Designing a minibinder against a Klenkia marina UPF0311 protein

The starting design is a three-helix, 73-residue minibinder that rests chiefly on its second helix. Its target is the UPF0311 protein SAMN03159343_0963 from Klenkia marina.

Target sequence: MSGPASAPGLVHRFSIRAEVGPYRRVGDVVGGVLQVIPITGGTVTGAGLDGEVLDGGADWAVFRPDGSVLVEARYQIRTAAGTIIDILNTGLAGRPADGEEVPSYFPTSPTFRTDVEEHRWLLDSLFLGWARVTPEATTIEVFEVLAPPA

Starting design: SEKEFRRKQIKKLRSYGNENLVLRFPAMLEEFLERKGKKFSELSEEDKEEFAKELQEKAKKLSGVVIKDLLDD

Folding the sequences together gives this model.
């Protein structure tokens, strides 16, 4: 291979729909406006994680002057089997493309903490998310990072 | 045009500090158009007023801020 090193693989594992509630606007915190956006419920499907997003989390979103948004969401899901998975998902809704008013490039870097006996694979890998905003929720498609092809 | 409508409405939402709703605005408009079964060019003035009411209600629900004159030039 004469080009750059092979890229890591990505495989889709599961989907999160995180429903949002009324936000609290903190204000300009130097470099952007901070809003704390409650996460009030939702669903998770795939990879044996089918279940619900629990109430009580939030996204600490910083809306920057250039139209980009830094996000930092902390919340939990409960699988149908009863397992609690704690999630910290940070990301960037990138500055809007020319001629657009809002971001469309929205990758995230979720990390997970959970009982090692239940879903060790969540603890053994890095993951990438791709987020999309809807009127009532944010959806995140979660991909596991795989070693580059041999 | 739809582009001009989006730009104007988003600018107004930002002036009220509704950055979260700005982020959701394209999805709201898209869902509204699907619900009406119309392209943007087919929206009547009554349709636009209806959408503005939905935006105002969403803004109040999400932030508690009442947005007035949303469609007013």
């Amino acid at each position: 291979m004469s080009g750059p090193a092979s890229a890591p693989g990505l495989v889709h594992r599961f989907s999160i729909r995180a429903e949002v509630g009324p936000y609290r606007r903190v204000g300009d915190v130097v470099g952007g406006v901070l809003q704390v956006i409650p996460i009030t419920g939702g669903t998770v499907t795939g990879a044996g994680l089918d279940g619900e997003v629990l109430d009580g989390g939030a996204d600490w979103a910083v809306f920057r002057p250039d139209g980009s948004v830094l996000v930092e969401a902390r919340y939990q899901i409960r699988t149908a089997a009863g397992t609690i998975i704690d999630i910290l998902n940070t990301g960037l809704a990138g500055r809007p493309a020319d001629g657009e008013e809002v971001p469309s490039y929205f990758p995230t870097s979720p990390t997970f903490r959970t009982d090692v006996e239940e879903h060790r694979w969540l603890l053994d890998s890095l993951f990438l998310g791709w987020a999309r905003v809807t009127p009532e929720a944010t959806t995140i498609e979660v991909f596991e990072v795989l070693a580059p092809p041999a | 045009s739809e582009k001009e409508f989006r730009r104007k409405q988003i600018k107004k939402l930002r002036s009220y500090g509704n950055e979260n709703l700005v982020l959701r605005f394209p999805a709201m408009l898209e869902e509204f158009l699907e619900r009406k079964g119309k392209k943007f060019s087919e929206l009547s003035e009554e349709d636009k007023e209806e959408f503005a009411k939905e935006l105002q209600e969403k803004a109040k629900k999400l932030s508690g801020v009442v947005i007035k004159d949303l469609l007013d030039d």

In the binder's helix 2, Leu23 lies against target Pro103 and Val133, Arg24 hydrogen-bonds to the backbone of target Thr134 and Ala137, and Ala27 and Met28 meet target Pro135. Helix 1 reaches target Glu101. In helix 3, Lys58 pairs with target Glu136, and Leu62 leans on target Tyr23. Nothing here was made or tested, so all structures and outcomes are computed.

Each variant is compared with the working design, the best so far, and its mutations are discarded unless stated otherwise.

1. Problem: What do Lys3Arg and Ile10Met in helix 1 do alongside Ser63Glu in helix 3? Solution: They are predicted to be harmless, with no real gain. Met10 rests on target Glu101 as isoleucine did. Glu63 makes a backbone hydrogen bond to target Tyr23 while binder Leu62 loses its own, so the changes may simply cancel.

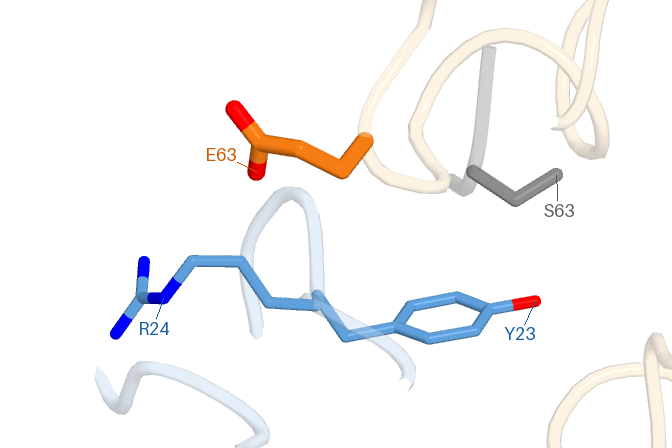
Ser63Glu beside target Tyr23 and Arg24, with the old side chain gray, the new one orange and target residues blue. Here and below, any dashes link polar atoms that lie close in one sampled model; a bond that most other predictions lack is treated as absent in the text.

2. Problem: How do Lys3Leu, Ala27Glu, Met28Phe and Lys58Arg fare? Solution: Predicted affinity is far lower, and the binder cannot be placed reliably. The original residues at 27, 28 and 58 all meet target Pro135. Extra bulk may crowd that loop, and Glu27 could be repelled by target Glu136.

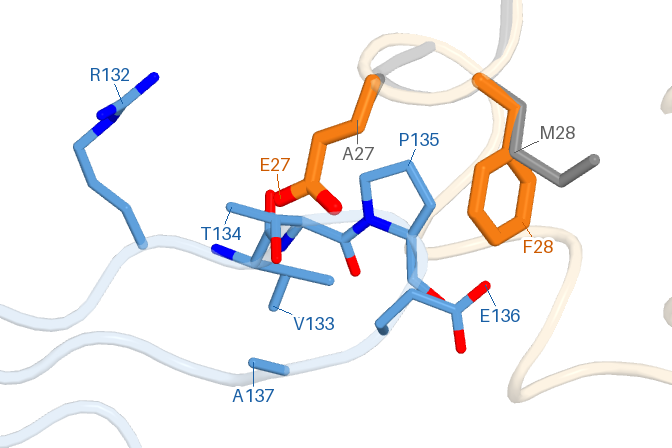
Ala27Glu and Met28Phe, laid onto the earlier pose, near target Thr134, Pro135 and Glu136.

3. Problem: What follows from Asn20Glu, Leu23Phe and Glu31Asp in helix 2, with Leu62Met in helix 3? Solution: This variant is far superior by the score and becomes the working design. Phe23 keeps leucine's partners and adds target Phe63, Ala93 and Phe106, a hydrophobic patch suited to an aromatic ring. Glu20 extends beyond target Tyr23 to Ile37 and Phe63, and Asp31 settles against target Pro135. Flexible Met62 lines the target from Val20 to Tyr23. Fuller packing probably explains the gain, though no single mutation can be credited.

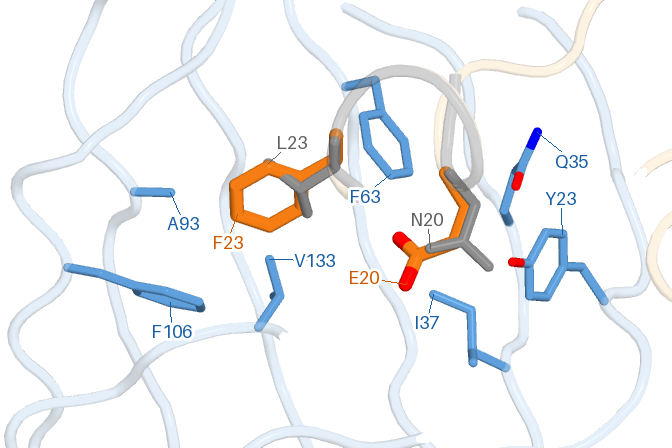
Leu23Phe and Asn20Glu among target Tyr23, Ile37, Phe63, Ala93 and Phe106.

4. Problem: What about Arg6Lys, Phe25Leu and Asp47Glu, one in each helix? Solution: The set is predicted to diminish binding. None of these positions had a lasting target contact. Lys6 and binder Arg7 now form salt bridges with target Glu101, but binder Arg14 loses its hydrogen bond there and binder Glu20 leaves target Phe63. The contacts do not clearly explain the decline.

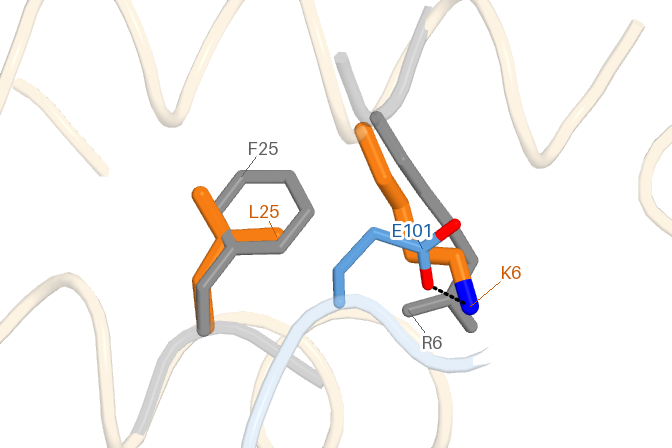
Arg6Lys and Phe25Leu, shown with target Glu101.

5. Problem: How does the design respond to Ile10Arg, Phe23Gln, Ala27Ile and Lys58Tyr? Solution: It is much less likely to bind, by the model, and its placement is uncertain. Polar glutamine is probably a poor substitute for the ring in the target's hydrophobic patch, and tyrosine cannot keep the salt bridge to target Glu136.

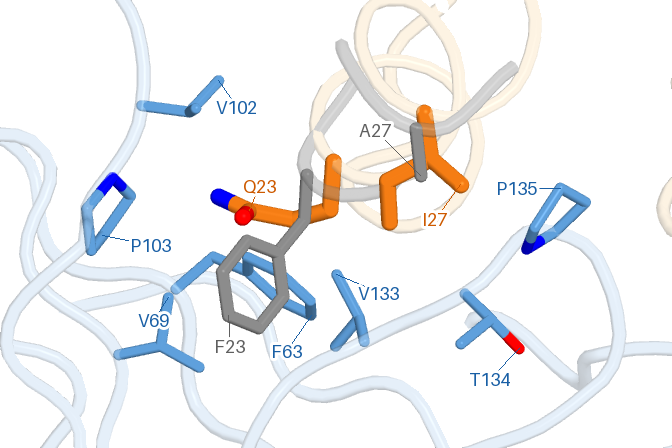
Phe23Gln and Ala27Ile, laid onto the earlier pose, near target Phe63, Val133 and Pro135.

6. Problem: What happens with Arg7Lys, Leu21Gln and Met62Leu? Solution: They are predicted to be very harmful. Positions 7 and 21 only grazed the target. The clearest change is in helix 3, where Leu62 touches only target Tyr23, giving up methionine's backbone hydrogen bond and its reach to target Val20, Gly21 and Pro22. An unbranched chain may follow this stretch better.

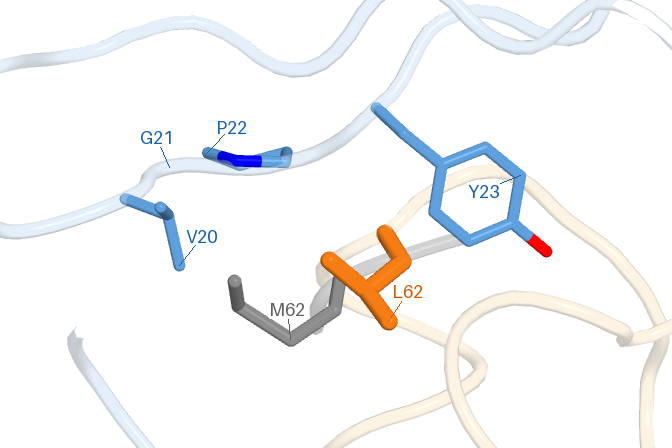
Met62Leu beside target Val20, Gly21, Pro22 and Tyr23.

7. Problem: What comes of Ile10Pro in helix 1, with Leu21His, Phe23Met and Arg24Ser in helix 2? Solution: Predicted affinity falls steeply, and no dependable pose emerges. Serine is likely too short for arginine's hydrogen bonds to target Thr134, Ala137 and Thr138. Met23 lacks the aromatic ring, and proline may break helix 1.

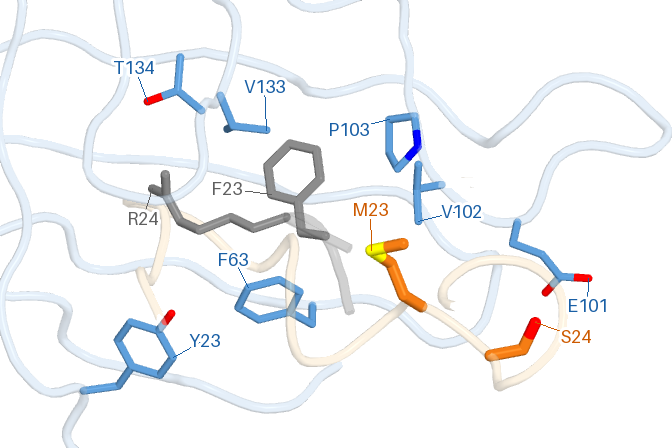
Arg24Ser and Phe23Met, laid onto the earlier pose, near target Phe63, Val133 and Thr134.

8. Problem: How do Glu20Lys, Phe23Val and Arg24Asn, all in helix 2, compare? Solution: The variant is far inferior by the score, with no trustworthy binding geometry. Valine probably underfills the patch around target Phe63, and asparagine lacks arginine's reach toward target Thr138. Lys20 also reverses a charge near target Tyr23.

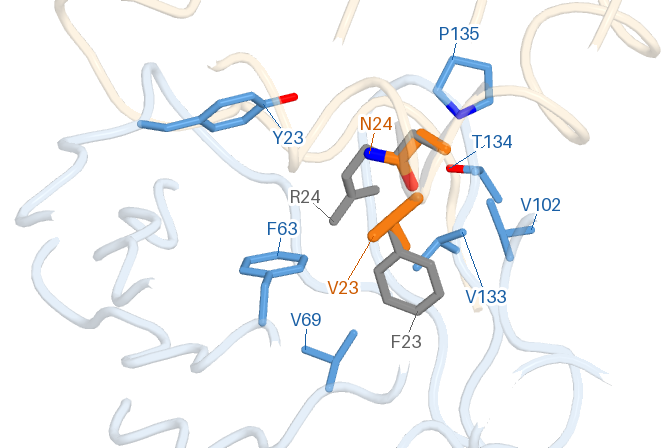
Arg24Asn and Phe23Val, laid onto the earlier pose, near target Phe63, Val133 and Thr134.

9. Problem: What is the effect of Val22Arg, Asp31Glu and Lys58Tyr? Solution: They are predicted to diminish binding greatly. Arg22 only brushes the target, and Glu31 still meets target Pro135. Tyr58 keeps the hydrogen bond to that proline's backbone but loses the salt bridge to target Glu136, suggesting that lysine's charge matters. Binder Arg14 also loses its bond to the backbone of target Glu101.

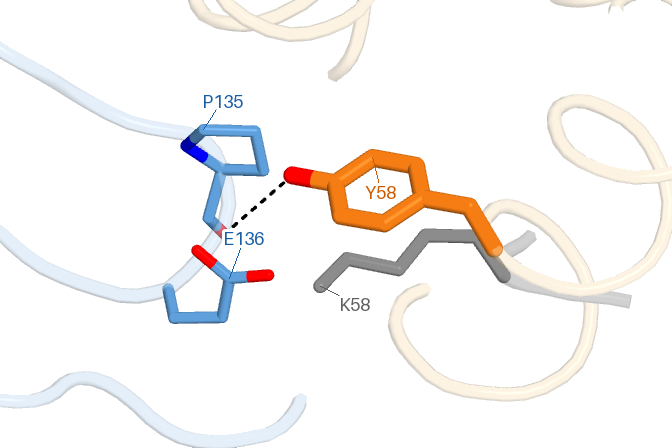
Lys58Tyr beside target Pro135 and Glu136.

10. Problem: Where do Arg14His, Glu19Met, Leu21Tyr and Ser63Thr lead? Solution: By the model, binding is far less likely, and the pose is unresolved. Two salt bridges are at stake: binder Arg14 with target Glu101, and binder Glu19 with target Arg25. Mostly neutral histidine and nonpolar methionine probably replace neither.

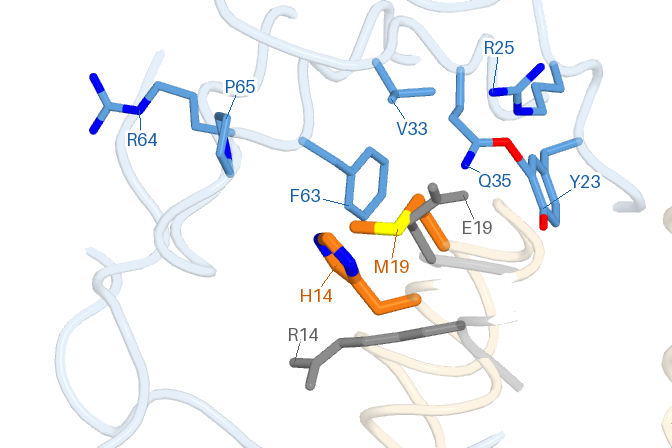
Glu19Met and Arg14His, shown with target Arg25, Val33, Gln35 and Phe63.

11. Problem: What if Arg14His and Leu21Tyr come with Val22Asn and Met62Gln? Solution: This combination is predicted to be very harmful, leaving the docking in doubt. Glutamine has about methionine's length, but its polar tip may suit target Val20 and Pro22 poorly. The two mutations shared with the previous variant could equally be responsible.

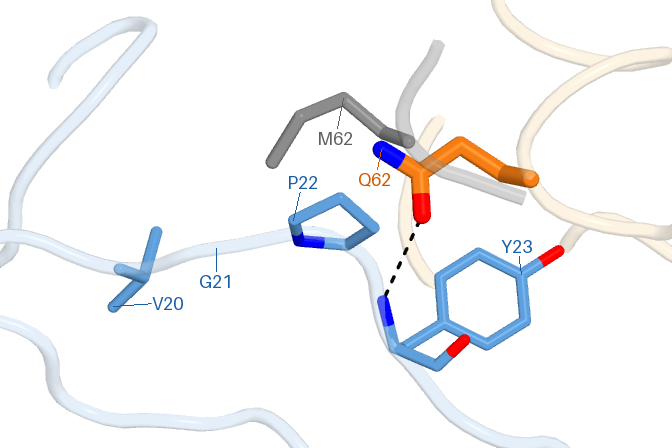
Met62Gln, shown with target Val20, Gly21, Pro22 and Tyr23.

12. Problem: What do Glu19Lys, Arg24Met and Ala27Glu do to helix 2? Solution: Predicted affinity is much lower, and no convincing complex forms in the model. Lys19 puts a positive charge where glutamate paired with target Arg25, inviting repulsion. Met24 could still cover target Val133, but its side chain cannot donate arginine's hydrogen bonds.

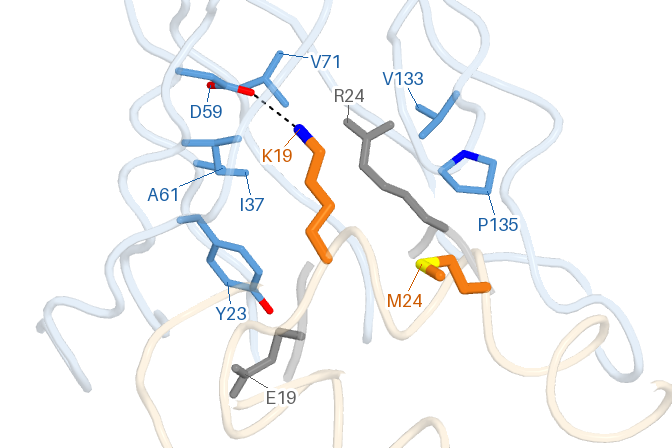
Glu19Lys and Arg24Met, shown with target Tyr23, Ile37, Val133 and Pro135.

13. Problem: How do Ala27Arg, Met28Arg, Lys58Glu and Lys61Arg fare? Solution: The result is far inferior by the score, and the binder's position is unclear. Two long arginines may overcrowd target Thr134 and Pro135, while Glu58 would face a like charge in target Glu136.

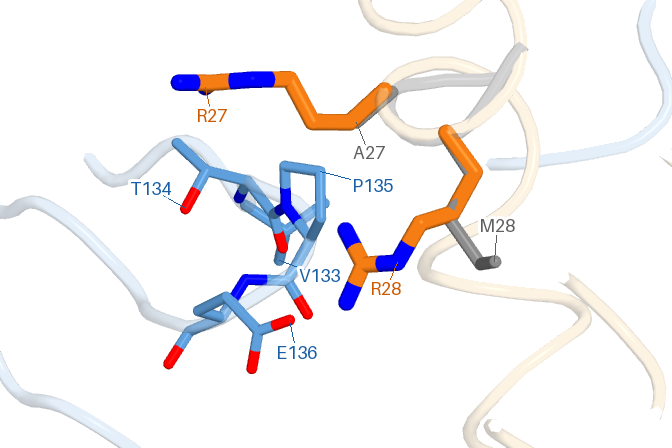
Ala27Arg and Met28Arg, laid onto the earlier pose, beside target Val133 through Glu136.

14. Problem: What about Asn18Leu in the loop, Pro26Asn in helix 2 and Leu55Val in helix 3? Solution: They are predicted to boost binding, and this variant becomes the working design. Asn26 touches target Val102 just as proline did, while Leu18 and Val55 make no lasting target contact. These contacts do not explain the gain. Removing a proline from within helix 2 may steady it.

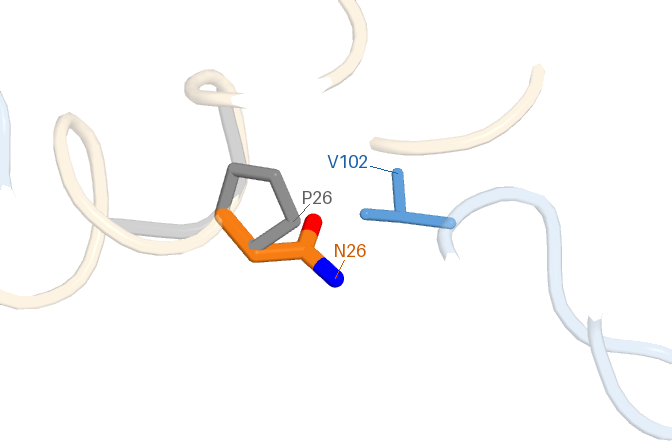
Pro26Asn beside target Val102.

15. Problem: What follows from Arg7Val, Ala27Val, Lys58Arg and Ser63Leu? Solution: The variant is much less likely to bind, by the model, and has no reliable placement. Val7 cannot keep arginine's salt bridge to target Glu101. Ala27 sits against target Val133 and Thr134, where even valine may be too wide. Arg58 keeps the charge but changes its shape.

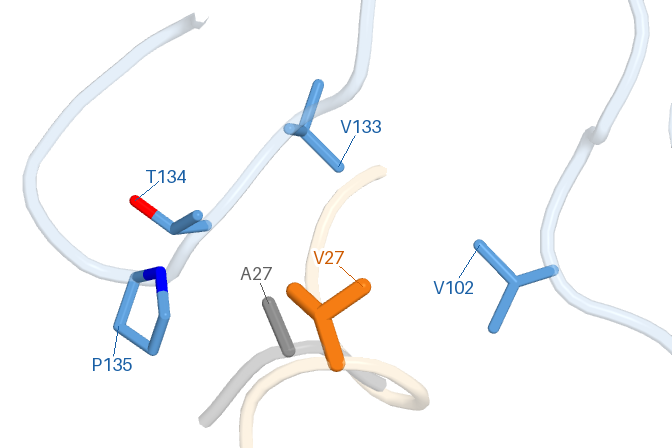
Ala27Val, shown with target Val102, Val133, Thr134 and Pro135.

16. Problem: How does the design take Arg24Asp, Lys58Arg and Met62Ile? Solution: Predicted affinity drops sharply, and the arrangement is uncertain. Short, negative aspartate is unlikely to satisfy the backbone oxygens of target Thr134 and Ala137. Branched isoleucine may also fit the target's Val20 to Tyr23 stretch poorly.

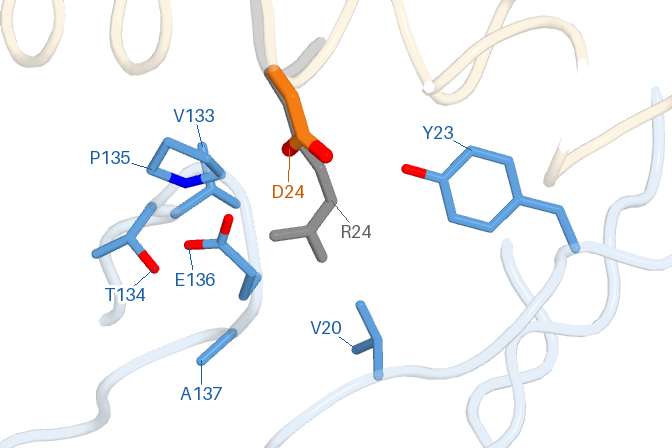
Arg24Asp, laid onto the earlier pose, near target Val133, Thr134 and Ala137.

17. Problem: What comes of Ile10Ala, Glu20His, Gln56Ala and Lys60Glu? Solution: Together they are predicted to be very harmful. Ala10 still touches target Glu101, and positions 56 and 60 stay off the interface. His20 keeps target Tyr23 and Phe63 but loses Ile37, and binder Arg24 leaves target Val20. These modest losses hardly account for so large a drop.

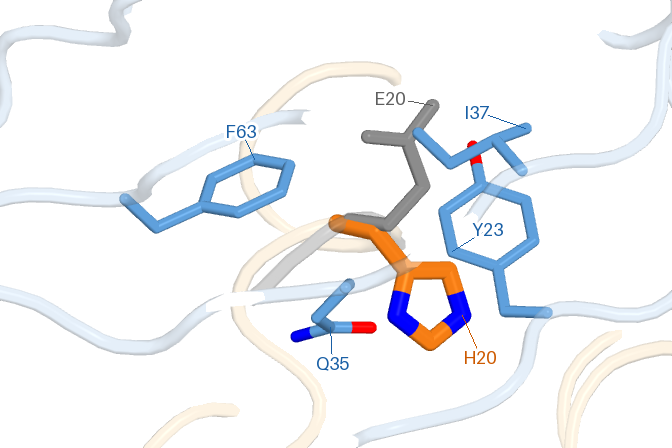
Glu20His among target Tyr23, Gln35, Ile37 and Phe63.

18. Problem: What do Lys3Val, Glu20Pro and Ala27Gly do? Solution: Predicted affinity is lower. Pro20 keeps glutamate's partners and adds target Gln35, but Gly27, lacking a methyl group, no longer rests on target Val133 and Thr134. Binder Arg24 loses its hydrogen bond to target Ala137 and Asn26 leaves target Val102, which suggests a loosened helix 2.

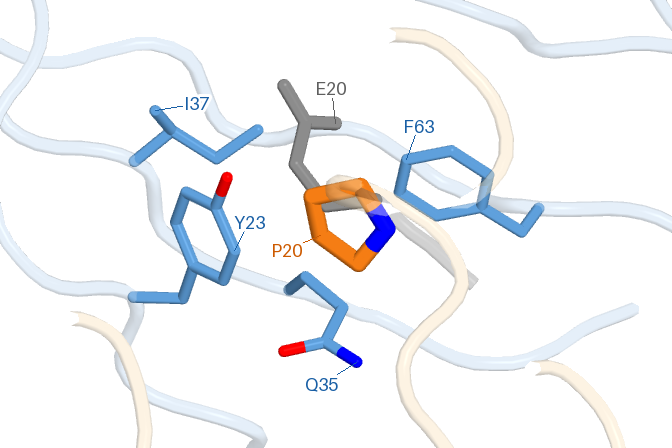
Glu20Pro among target Tyr23, Gln35, Ile37 and Phe63.

19. Problem: How do Glu20Trp, Asn26Gly and Ser63Gly compare? Solution: The variant is inferior by the score. Despite its size, Trp20 finds no partners beyond glutamate's, and Gly26 only skims target Val102. Binder Arg24 leaves target Val20, and Lys58 loses its hydrogen bond to target Pro135. The glycines may make their helices less stable.

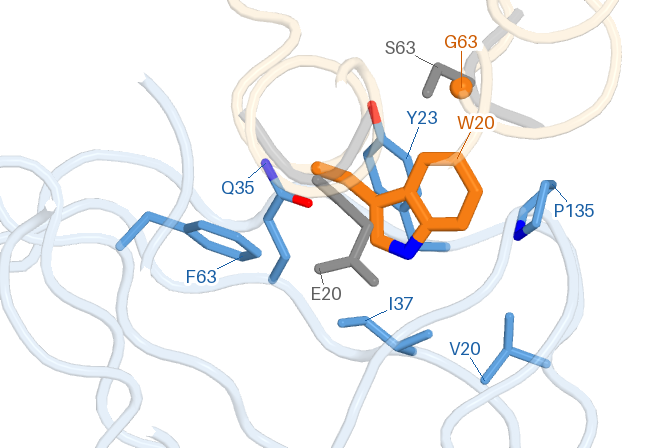
Glu20Trp and Ser63Gly, shown with target Tyr23, Ile37 and Phe63.

The best design is variant 14, which carries Asn18Leu, Asn20Glu, Leu23Phe, Pro26Asn, Glu31Asp, Leu55Val and Leu62Met. Its interface is modelled with confidence, and its predicted binding is far better than the starting design's.

Final design: SEKEFRRKQIKKLRSYGLEELVFRFNAMLEDFLERKGKKFSELSEEDKEEFAKEVQEKAKKMSGVVIKDLLDD

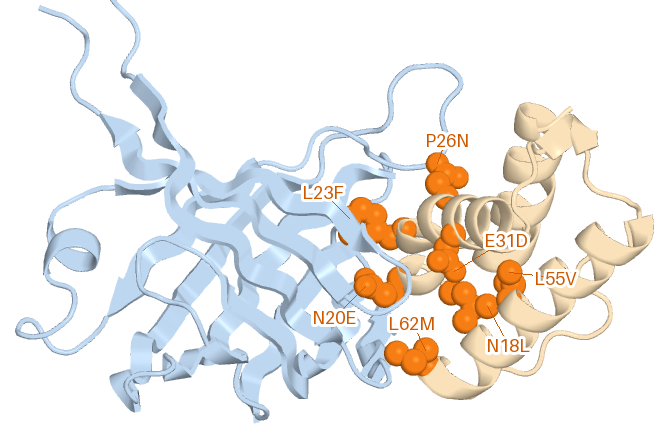
The final complex, target pale blue and binder pale orange, with side chains that differ from the start as orange spheres.

Because mutations always came in groups, each position's preference is an inference. The predictions favor a binder with an aromatic Phe23 in the hydrophobic patch around target Phe63, Phe106 and Val133, and a long Arg24 donating hydrogen bonds to target Thr134, Ala137 and Thr138. They also favor small Ala27 against target Val133 and Thr134, Glu20 across target Tyr23 and Ile37, and unbranched Met62 along target Val20 to Tyr23.

Around this core, the predictions favor matched charges: binder Glu19 for target Arg25, Lys58 for target Glu136, and arginines in helix 1 for target Glu101. They argue against smaller or polar residues at binder position 23, replacing Arg24, bulk or glycine at 27, branching at 62, and reversing the charge at 19 or 58.